Side-chain choices in an antibody against a TRASH domain

The surface covered by this antibody Fv combines helix, strand and loop, with charged side chains scattered among cysteines and small nonpolar residues. It belongs to a TRASH domain-containing protein from unclassified Candidatus Omnitrophota, possibly shown here as a single domain. All structures and binding outcomes are computed, with none measured in a laboratory.

Target: MSHEGHGKASQEKSAAIDAGNKICPVTGEEIDEVAKATYEYEGKIYNFCCAGCIDEFKKEPQKYIDKVIQELESAKDAT

Starting design: VH: EVQLLESGPGLVKPSQTLSLTCTVSGGSISSKSYFWSWIRQHPGKGLEWIGYIFHGDSTNYNPSLKSRVAMSVDTSKNQFSLTLSSVTAADTAVYYCARNRPKKSAFDIWGQGTLVTVSS VL: DIQMTQSPSSLSASVGDRVTIACRASQSVEKFLNWYQQKPGKAPKLLIYAASNLESGVPSRFSGSGSGTDFTLTISSVRPEDFATYFCQQNQEFPPTFGQGTKVDIK

Modelled complex:
């Protein structure tokens, strides 16, 4: 079962960790994989519904990071 | 049905300030679901994005115009506005307001456009 | 800024022809590439977003393809109402930028 080509460690460029959010912190809407955009900030990769939302994130990163944290905490409590 | 309509003077003298208003009907300019933009089209040239306003108070402007542009909102009238200072003949264009839908990453609704001519 | 270059600048086609318009970005825009149609005296109208997604109400003869730097708009069988100018636009990187346009004329 061990083989190259599907390993998550095939790239050594970034140690950034996906924040795992499914809701765009800027619009409050679920992220569609068709138009999903990502942005790396302080070692984490944040997910957005569009590139324009990244522009808003860059203005006040902590504001939107707090929203991502709130989403993830709510998801833990849902089940 | 959401509709956008530009209004303002069609003729502006050089060095003056160009002022335009976009009236939105059928939707709210305060929605977090949309960005509200101004885009202009020069005669014989392509389209140039000017800037957006988001959620009534957050703005971003094209760096090429940033020193001369301001945008604002009047939520009671459901309108957003553009000012462009120190105009020259190079600012002659058709000016459009447009709605950007973040989930599409695209301008999905446009106003009809208004021609602004900068001339002595 | 990301420069968007369309080719050709203009073309002539007969009703029923297959029309292809190219758009090239100066650096990768991934799939954040849109296409608009503009008729004389009218505002642009969104046709395709995210490279290949058809906007609601747009006829299925329109299609888009590509990713990265090279993109194509195709009209499989051009209709009289399709004679217009077409623009590509990227939304990957601030500021959003447009191609210079491709005019599609009859004959």
């Amino acid at each position: 079962m061990s083989h190259e080509g599907h390993g998550k460690a095939s790239q050594e460029k970034s140690a950034a960790i996906d924040a795992g959010n499914k809701i765009c912190p800027v619009t409050g809407e679920e992220i569609d994989e068709v138009a999903k955009a990502t942005y790396e900030y302080e070692g984490k990769i944040y997910n957005f519904c569009c590139a324009g939302c990244i522009d808003e994130f860059k203005k006040e990163p902590q504001k939107y990071i707090d929203k991502v944290i709130q989403e993830l905490e709510s998801a833990k409590d849902a089940t | 049905e959401v509709q956008l309509l530009e209004s303002g003077p069609g003729l502006v003298k050089p060095s003056q300030t160009l002022s335009l208003t976009c009236t939105v009907s059928g939707g709210s300019i305060s929605s977090k679901s949309y960005f509200w933009s101004w885009i202009r089209q020069h005669p014989g040239k392509g389209l140039e994005w000017i800037g957006y306003i988001f959620h009534g108070d957050s703005t971003n402007y094209n760096p090429s115009l940033k020193s001369r542009v301001a945008m604002s909102v009047d939520t009671s009238k459901n309108q957003f506005s553009l000012t462009l200072s120190s105009v020259t003949a190079a600012d002659t264009a058709v000016y459009y307001c447009a709605r950007n839908r973040p989930k599409k990453s695209a301008f999905d609704i446009w106003g009809q456009g208004t021609l602004v001519t900068v001339s002595s | 800024d990301i420069q968007m270059t369309q080719s050709p600048s203009s073309l002539s086609a007969s009703v029923g022809d297959r029309v292809t318009i190219a758009c090239r970005a100066s650096q990768s825009v991934e799939k954040f590439l849109n296409w608009y149609q503009q008729k004389p005296g009218k505002a642009p109208k969104l046709l395709i977003y995210a490279a290949s997604n058809l906007e609601s109400g747009v006829p299925s003869r329109f299609s888009g393809s590509g990713s990265g730097t090279d993109f194509t708009l195709t009209i499989s069988s051009v209709r009289p109402e399709d004679f217009a100018t077409y623009f590509c636009q990227q939304n990957q990187e601030f500021p959003p930028t447009f191609g210079q346009g491709t005019k599609v004329d009859i004959k």

H: and L: mark the binder's heavy and light chains, numbered sequentially along each, and unprefixed residues belong to the target. Each candidate is made from, and compared with, the template, meaning the best design so far.

1. What does L:F32V in CDR-L1 do? It is predicted to be tolerated, ranking about level with the template, which stays. The phenylalanine rests against A35 and A37, while the shorter valine makes no lasting contact. That nonpolar packing apparently contributes little.

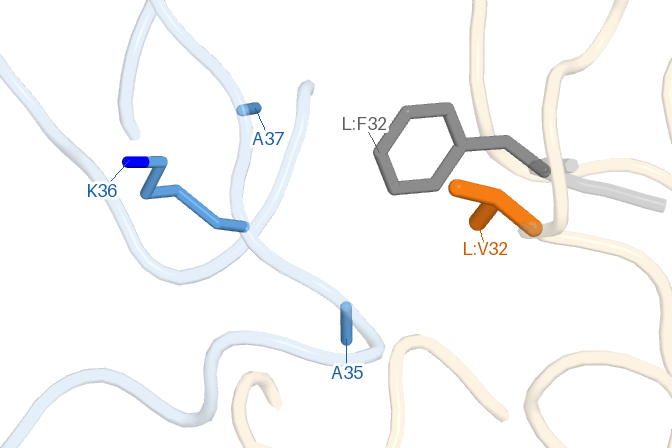
L:F32V beside A35, K36 and A37, with the old side chain gray, the new one orange and target residues blue. These views use one predicted model apiece and draw its polar contacts as dashes; the text goes by what most predictions agree on, which may be fewer bonds.

2. How does L:Q92L in CDR-L3 fare? This candidate is predicted to bind better and becomes the template. The glutamine only grazes A51, whereas leucine lies against the target's H6, and H:K103 gains a hydrogen bond to the E30 backbone. Either the new packing or that indirect gain could be responsible.

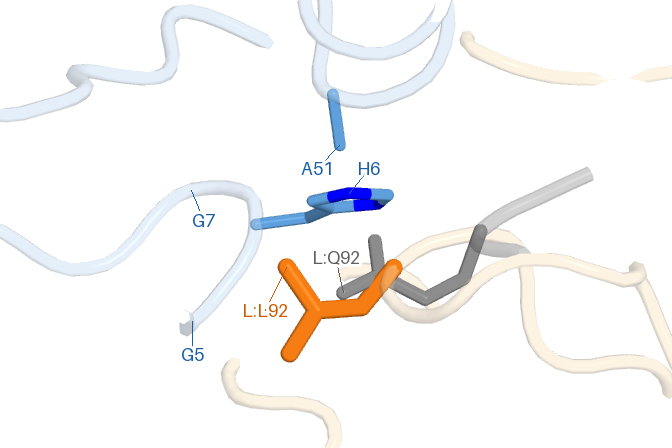
L:Q92L with target residues H6, G7 and A51.

3. What follows from H:T59S in CDR-H2? Predicted affinity is lower, so threonine stays. Both residues form a backbone hydrogen bond with K59, leaving no local explanation. Elsewhere some packing is gained, but H:K103 loses its bond to E30 and L:K31 leaves A35. Threonine's extra methyl may help hold the binder's shape.

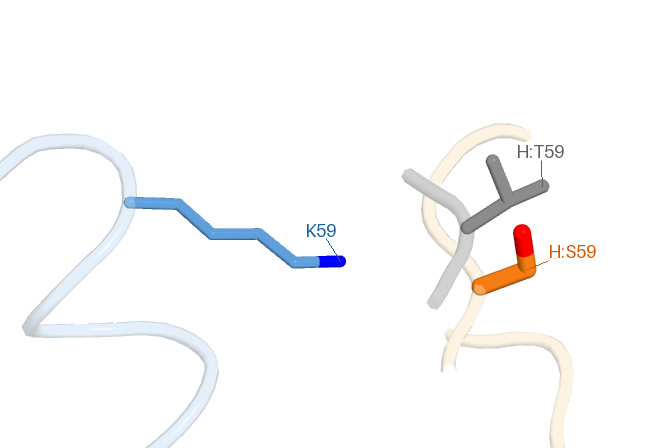
H:T59S next to target K59.

4. How do H:F35R, H:Y52E and H:R101P, one in each heavy-chain CDR, rank together? They rank far worse and are discarded. In the template, H:F35 and H:Y52 press against E56, the tyrosine also hydrogen-bonds to it, and H:R101 forms a salt bridge with E29. The candidate cannot be placed reliably on the target, so its contacts are unknown. Removing so many interactions plausibly explains the drop, but no single replacement can be blamed.

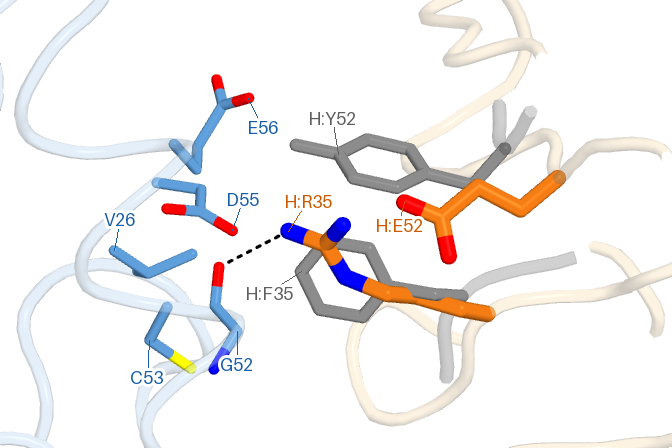
H:F35R and H:Y52E near V26, G52, C53, D55 and E56.

5. What is the effect of H:F54Y in CDR-H2? It is expected to reduce affinity and is dropped. Tyrosine keeps the ring's contacts with V26 and E56 and adds a hydrogen bond to the V26 backbone, but L:K31 loses one to the E33 backbone. The new bond may not repay the cost of taking a hydroxyl out of water.

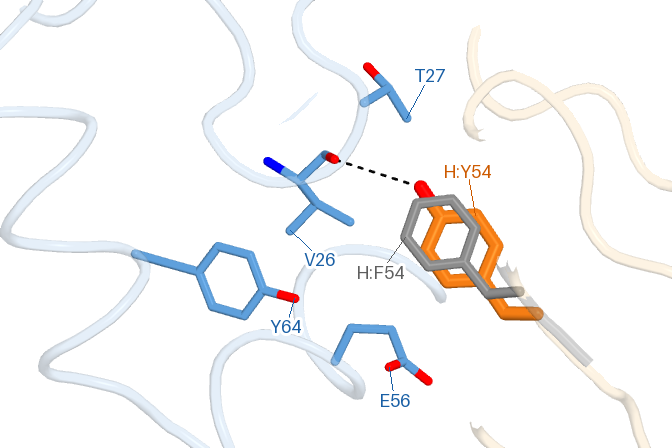
H:F54Y among V26, T27, E56 and Y64.

6. What comes of H:N100F in CDR-H3? The replacement is predicted to be advantageous and enters the template. Asparagine has no stable partner on the target, while phenylalanine settles against C50. Cysteine is fairly hydrophobic, so covering it with a ring probably outweighs the contacts lost between H:P102 and C50 and between L:K31 and A35.

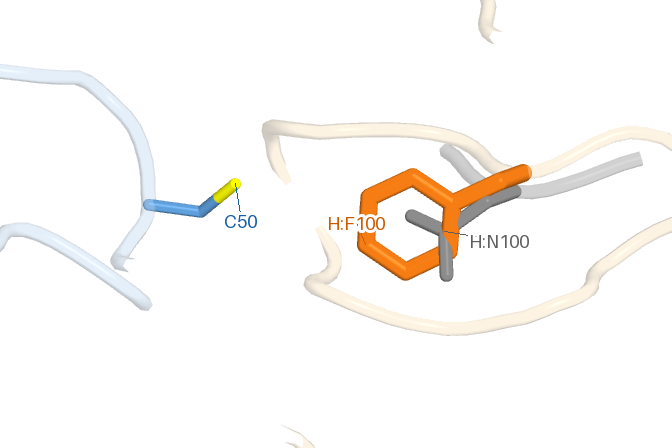
H:N100F beside C50.

7. Where does H:T59D leave the design? It is predicted to bind worse, and the template stands. Aspartate might seem a natural partner for K59, yet it only brushes that lysine. The backbone hydrogen bond disappears, as does the one from neighbouring H:S58 to E56. As with serine, loop geometry may be what suffers.

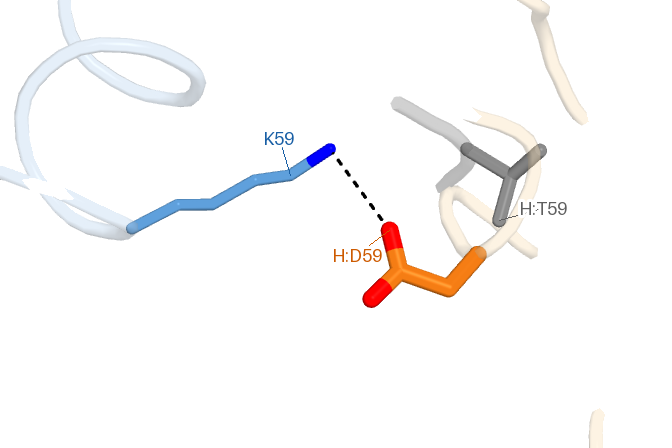
H:T59D next to target K59.

8. What does H:K32R in CDR-H1 change? Predicted affinity is about the same, so lysine remains. Arginine keeps the contact with T27 and adds a hydrogen bond to the V26 backbone. However, its positive charge sits near both K63 and K67, where lysine's is near only K67. The extra bond and extra repulsion may cancel.

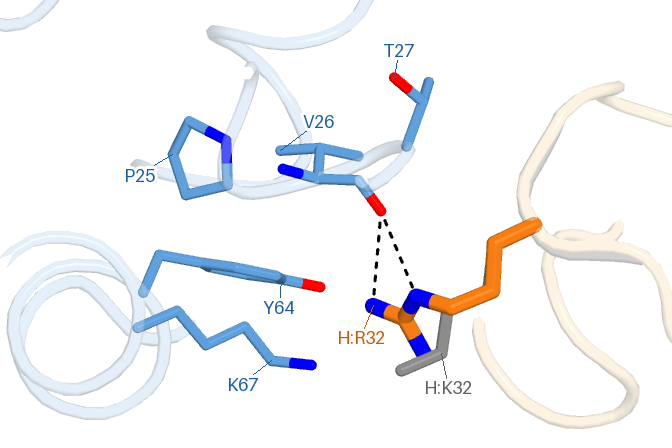
H:K32R with V26, T27, Y64 and K67.

9. How does H:R101N in CDR-H3 compare? It is predicted to be damaging and is not kept. The short, neutral asparagine gives up the salt bridge to E29, and H:K103 loses both its salt bridge with D32 and its contact with C49. H:S33 picks up a hydrogen bond to E29, evidently a poor substitute for the charge pairs.

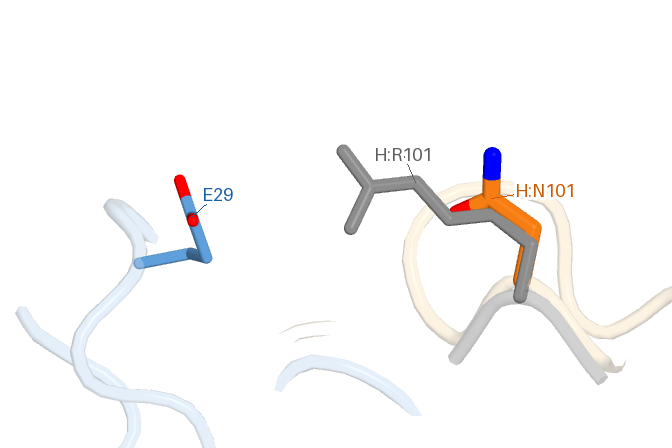
H:R101N near E29.

10. What happens with H:Y52K, H:S105D in CDR-H3 and L:N91Q in CDR-L3? The candidate ranks far worse and is set aside. H:K52 abandons E56 for a salt bridge with D55 and a hydrogen bond to the G52 backbone. H:D105 meets C50 and bonds to the A51 backbone, where serine only skims the surface, while L:Q91 remains marginal. H:F100 loses C50. The new polar bonds may not make up for two lost aromatic contacts, though the replacements cannot be judged separately.

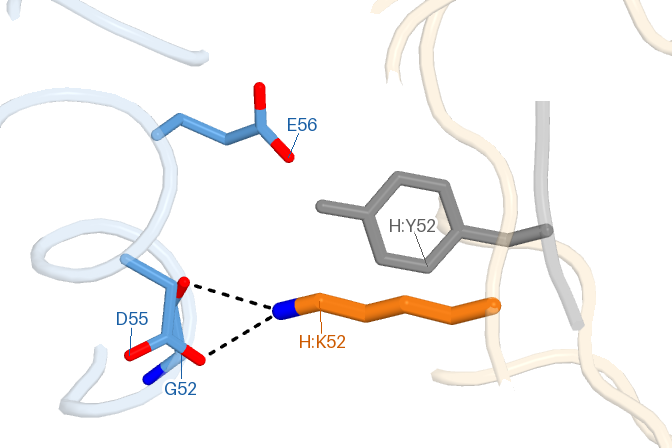
H:Y52K with G52, D55 and E56.

11. What about L:N53Y in CDR-L2 with L:F94Y in CDR-L3? Together they are expected to enhance affinity, and both join the template. L:Y53 leans on V34, which asparagine hardly reaches. L:Y94 retains the contact with D55 and extends to G52. Broader aromatic coverage is a plausible cause, but either replacement could supply the benefit.

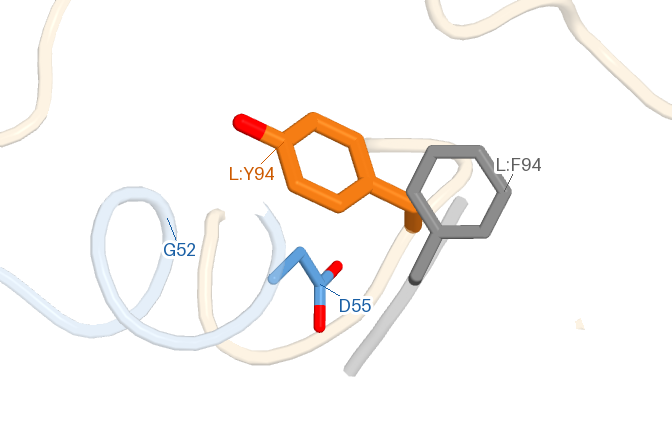
L:F94Y beside G52 and D55.

12. How does H:F35V in CDR-H1 rank? It ranks far worse, so phenylalanine stays. Valine loses the contact with E56 and finds no other. H:P102 also parts from C53, and L:Y94 from G52, despite a new hydrogen bond from H:N60 to K59. The ring seems to support packing along this whole stretch of target helix.

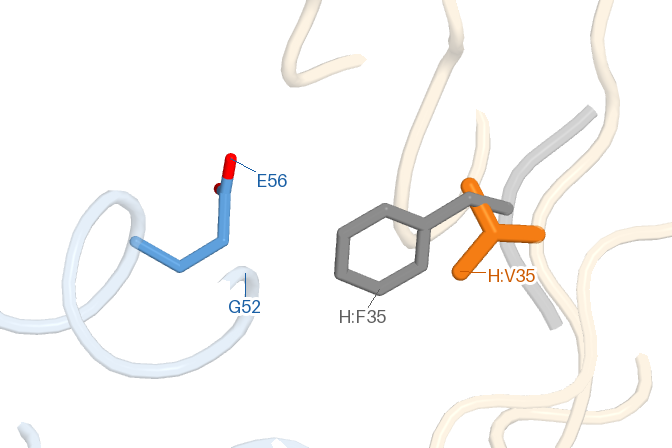
H:F35V near G52 and E56.

13. What does L:P96V in CDR-L3 do? It is predicted to be tolerated without a clear gain, and the template is unchanged. Neither residue touches the target consistently, which fits the neutral result, although H:F35 gains a contact with G52.

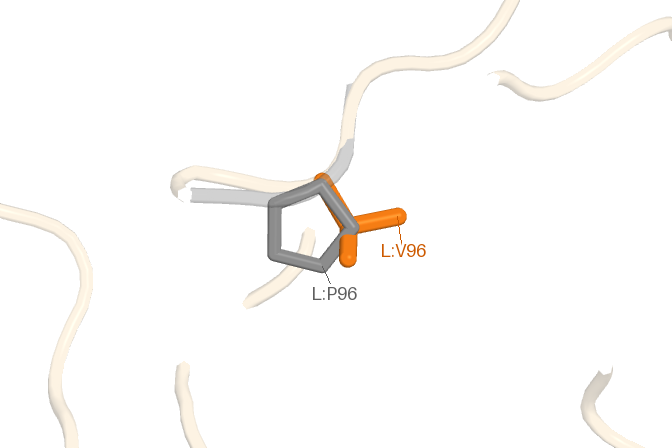
L:P96V, with no target residue close enough to draw.

14. What results from H:F35W? Predicted affinity is lower, and the replacement is rejected. Tryptophan reaches G52 and C53 as well as E56, but H:Y52 and H:F54 both lose E56, including the tyrosine's hydrogen bond. The larger ring probably crowds its neighbours. Taken with valine, this suggests a space suited to phenylalanine's size.

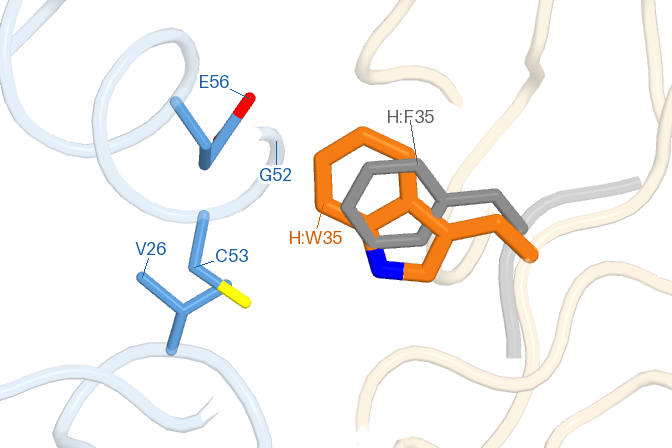
H:F35W among V26, G52, C53 and E56.

15. How do H:K32R, L:F32Y and L:N91T fare together? This candidate is predicted to bind better and becomes the template. H:R32 hydrogen-bonds to the V26 backbone and Y64, though still near K63 and K67. L:Y32 keeps A35, adds A51 and hydrogen-bonds to the backbone of A35 and K36. L:T91, like asparagine, only grazes A51, and L:K31 regains A35. Since H:K32R alone is neutral on an earlier template, the tyrosine's new bonds are an attractive explanation, but their effect is not isolated.

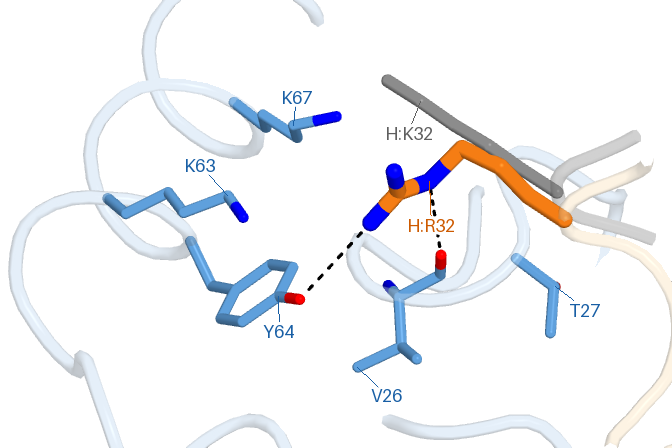
H:K32R with V26, T27, K63, Y64 and K67.

That candidate is the overall best, carrying H:K32R, H:N100F, L:F32Y, L:N53Y, L:N91T, L:Q92L and L:F94Y. It ranks far better than the starting design, and its interface is modelled with confidence.

Final design: VH: EVQLLESGPGLVKPSQTLSLTCTVSGGSISSRSYFWSWIRQHPGKGLEWIGYIFHGDSTNYNPSLKSRVAMSVDTSKNQFSLTLSSVTAADTAVYYCARFRPKKSAFDIWGQGTLVTVSS VL: DIQMTQSPSSLSASVGDRVTIACRASQSVEKYLNWYQQKPGKAPKLLIYAASYLESGVPSRFSGSGSGTDFTLTISSVRPEDFATYFCQQTLEYPPTFGQGTKVDIK

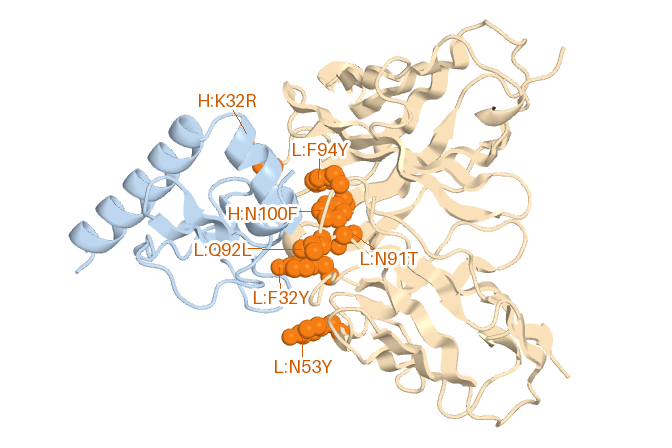
The final complex, with the target pale blue, the binder pale orange and side chains that differ from the start as orange spheres.

The predictions favor an aromatic cluster around E56, formed by H:F35, H:Y52 and H:F54, with H:S58 and H:T59 hydrogen-bonding to E56 and K59. They also favor a phenylalanine at H:100 over C50, and long positive side chains at H:101 and H:103 facing E29 and D32. On the light chain, leucine suits L:92. Tyrosines at L:32, L:53 and L:94, covering A35, V34 and G52 respectively, are supported only in combination with other replacements.

The predictions disfavor shrinking H:F35 to valine or enlarging it to tryptophan, adding a hydroxyl to H:F54, exchanging H:T59 for serine or aspartate, and giving up the charge of H:R101. Both combinations that put a charge at H:52 also rank poorly. On this surface, a new contact appears worthwhile mainly when the E56 cluster and the salt bridges survive it.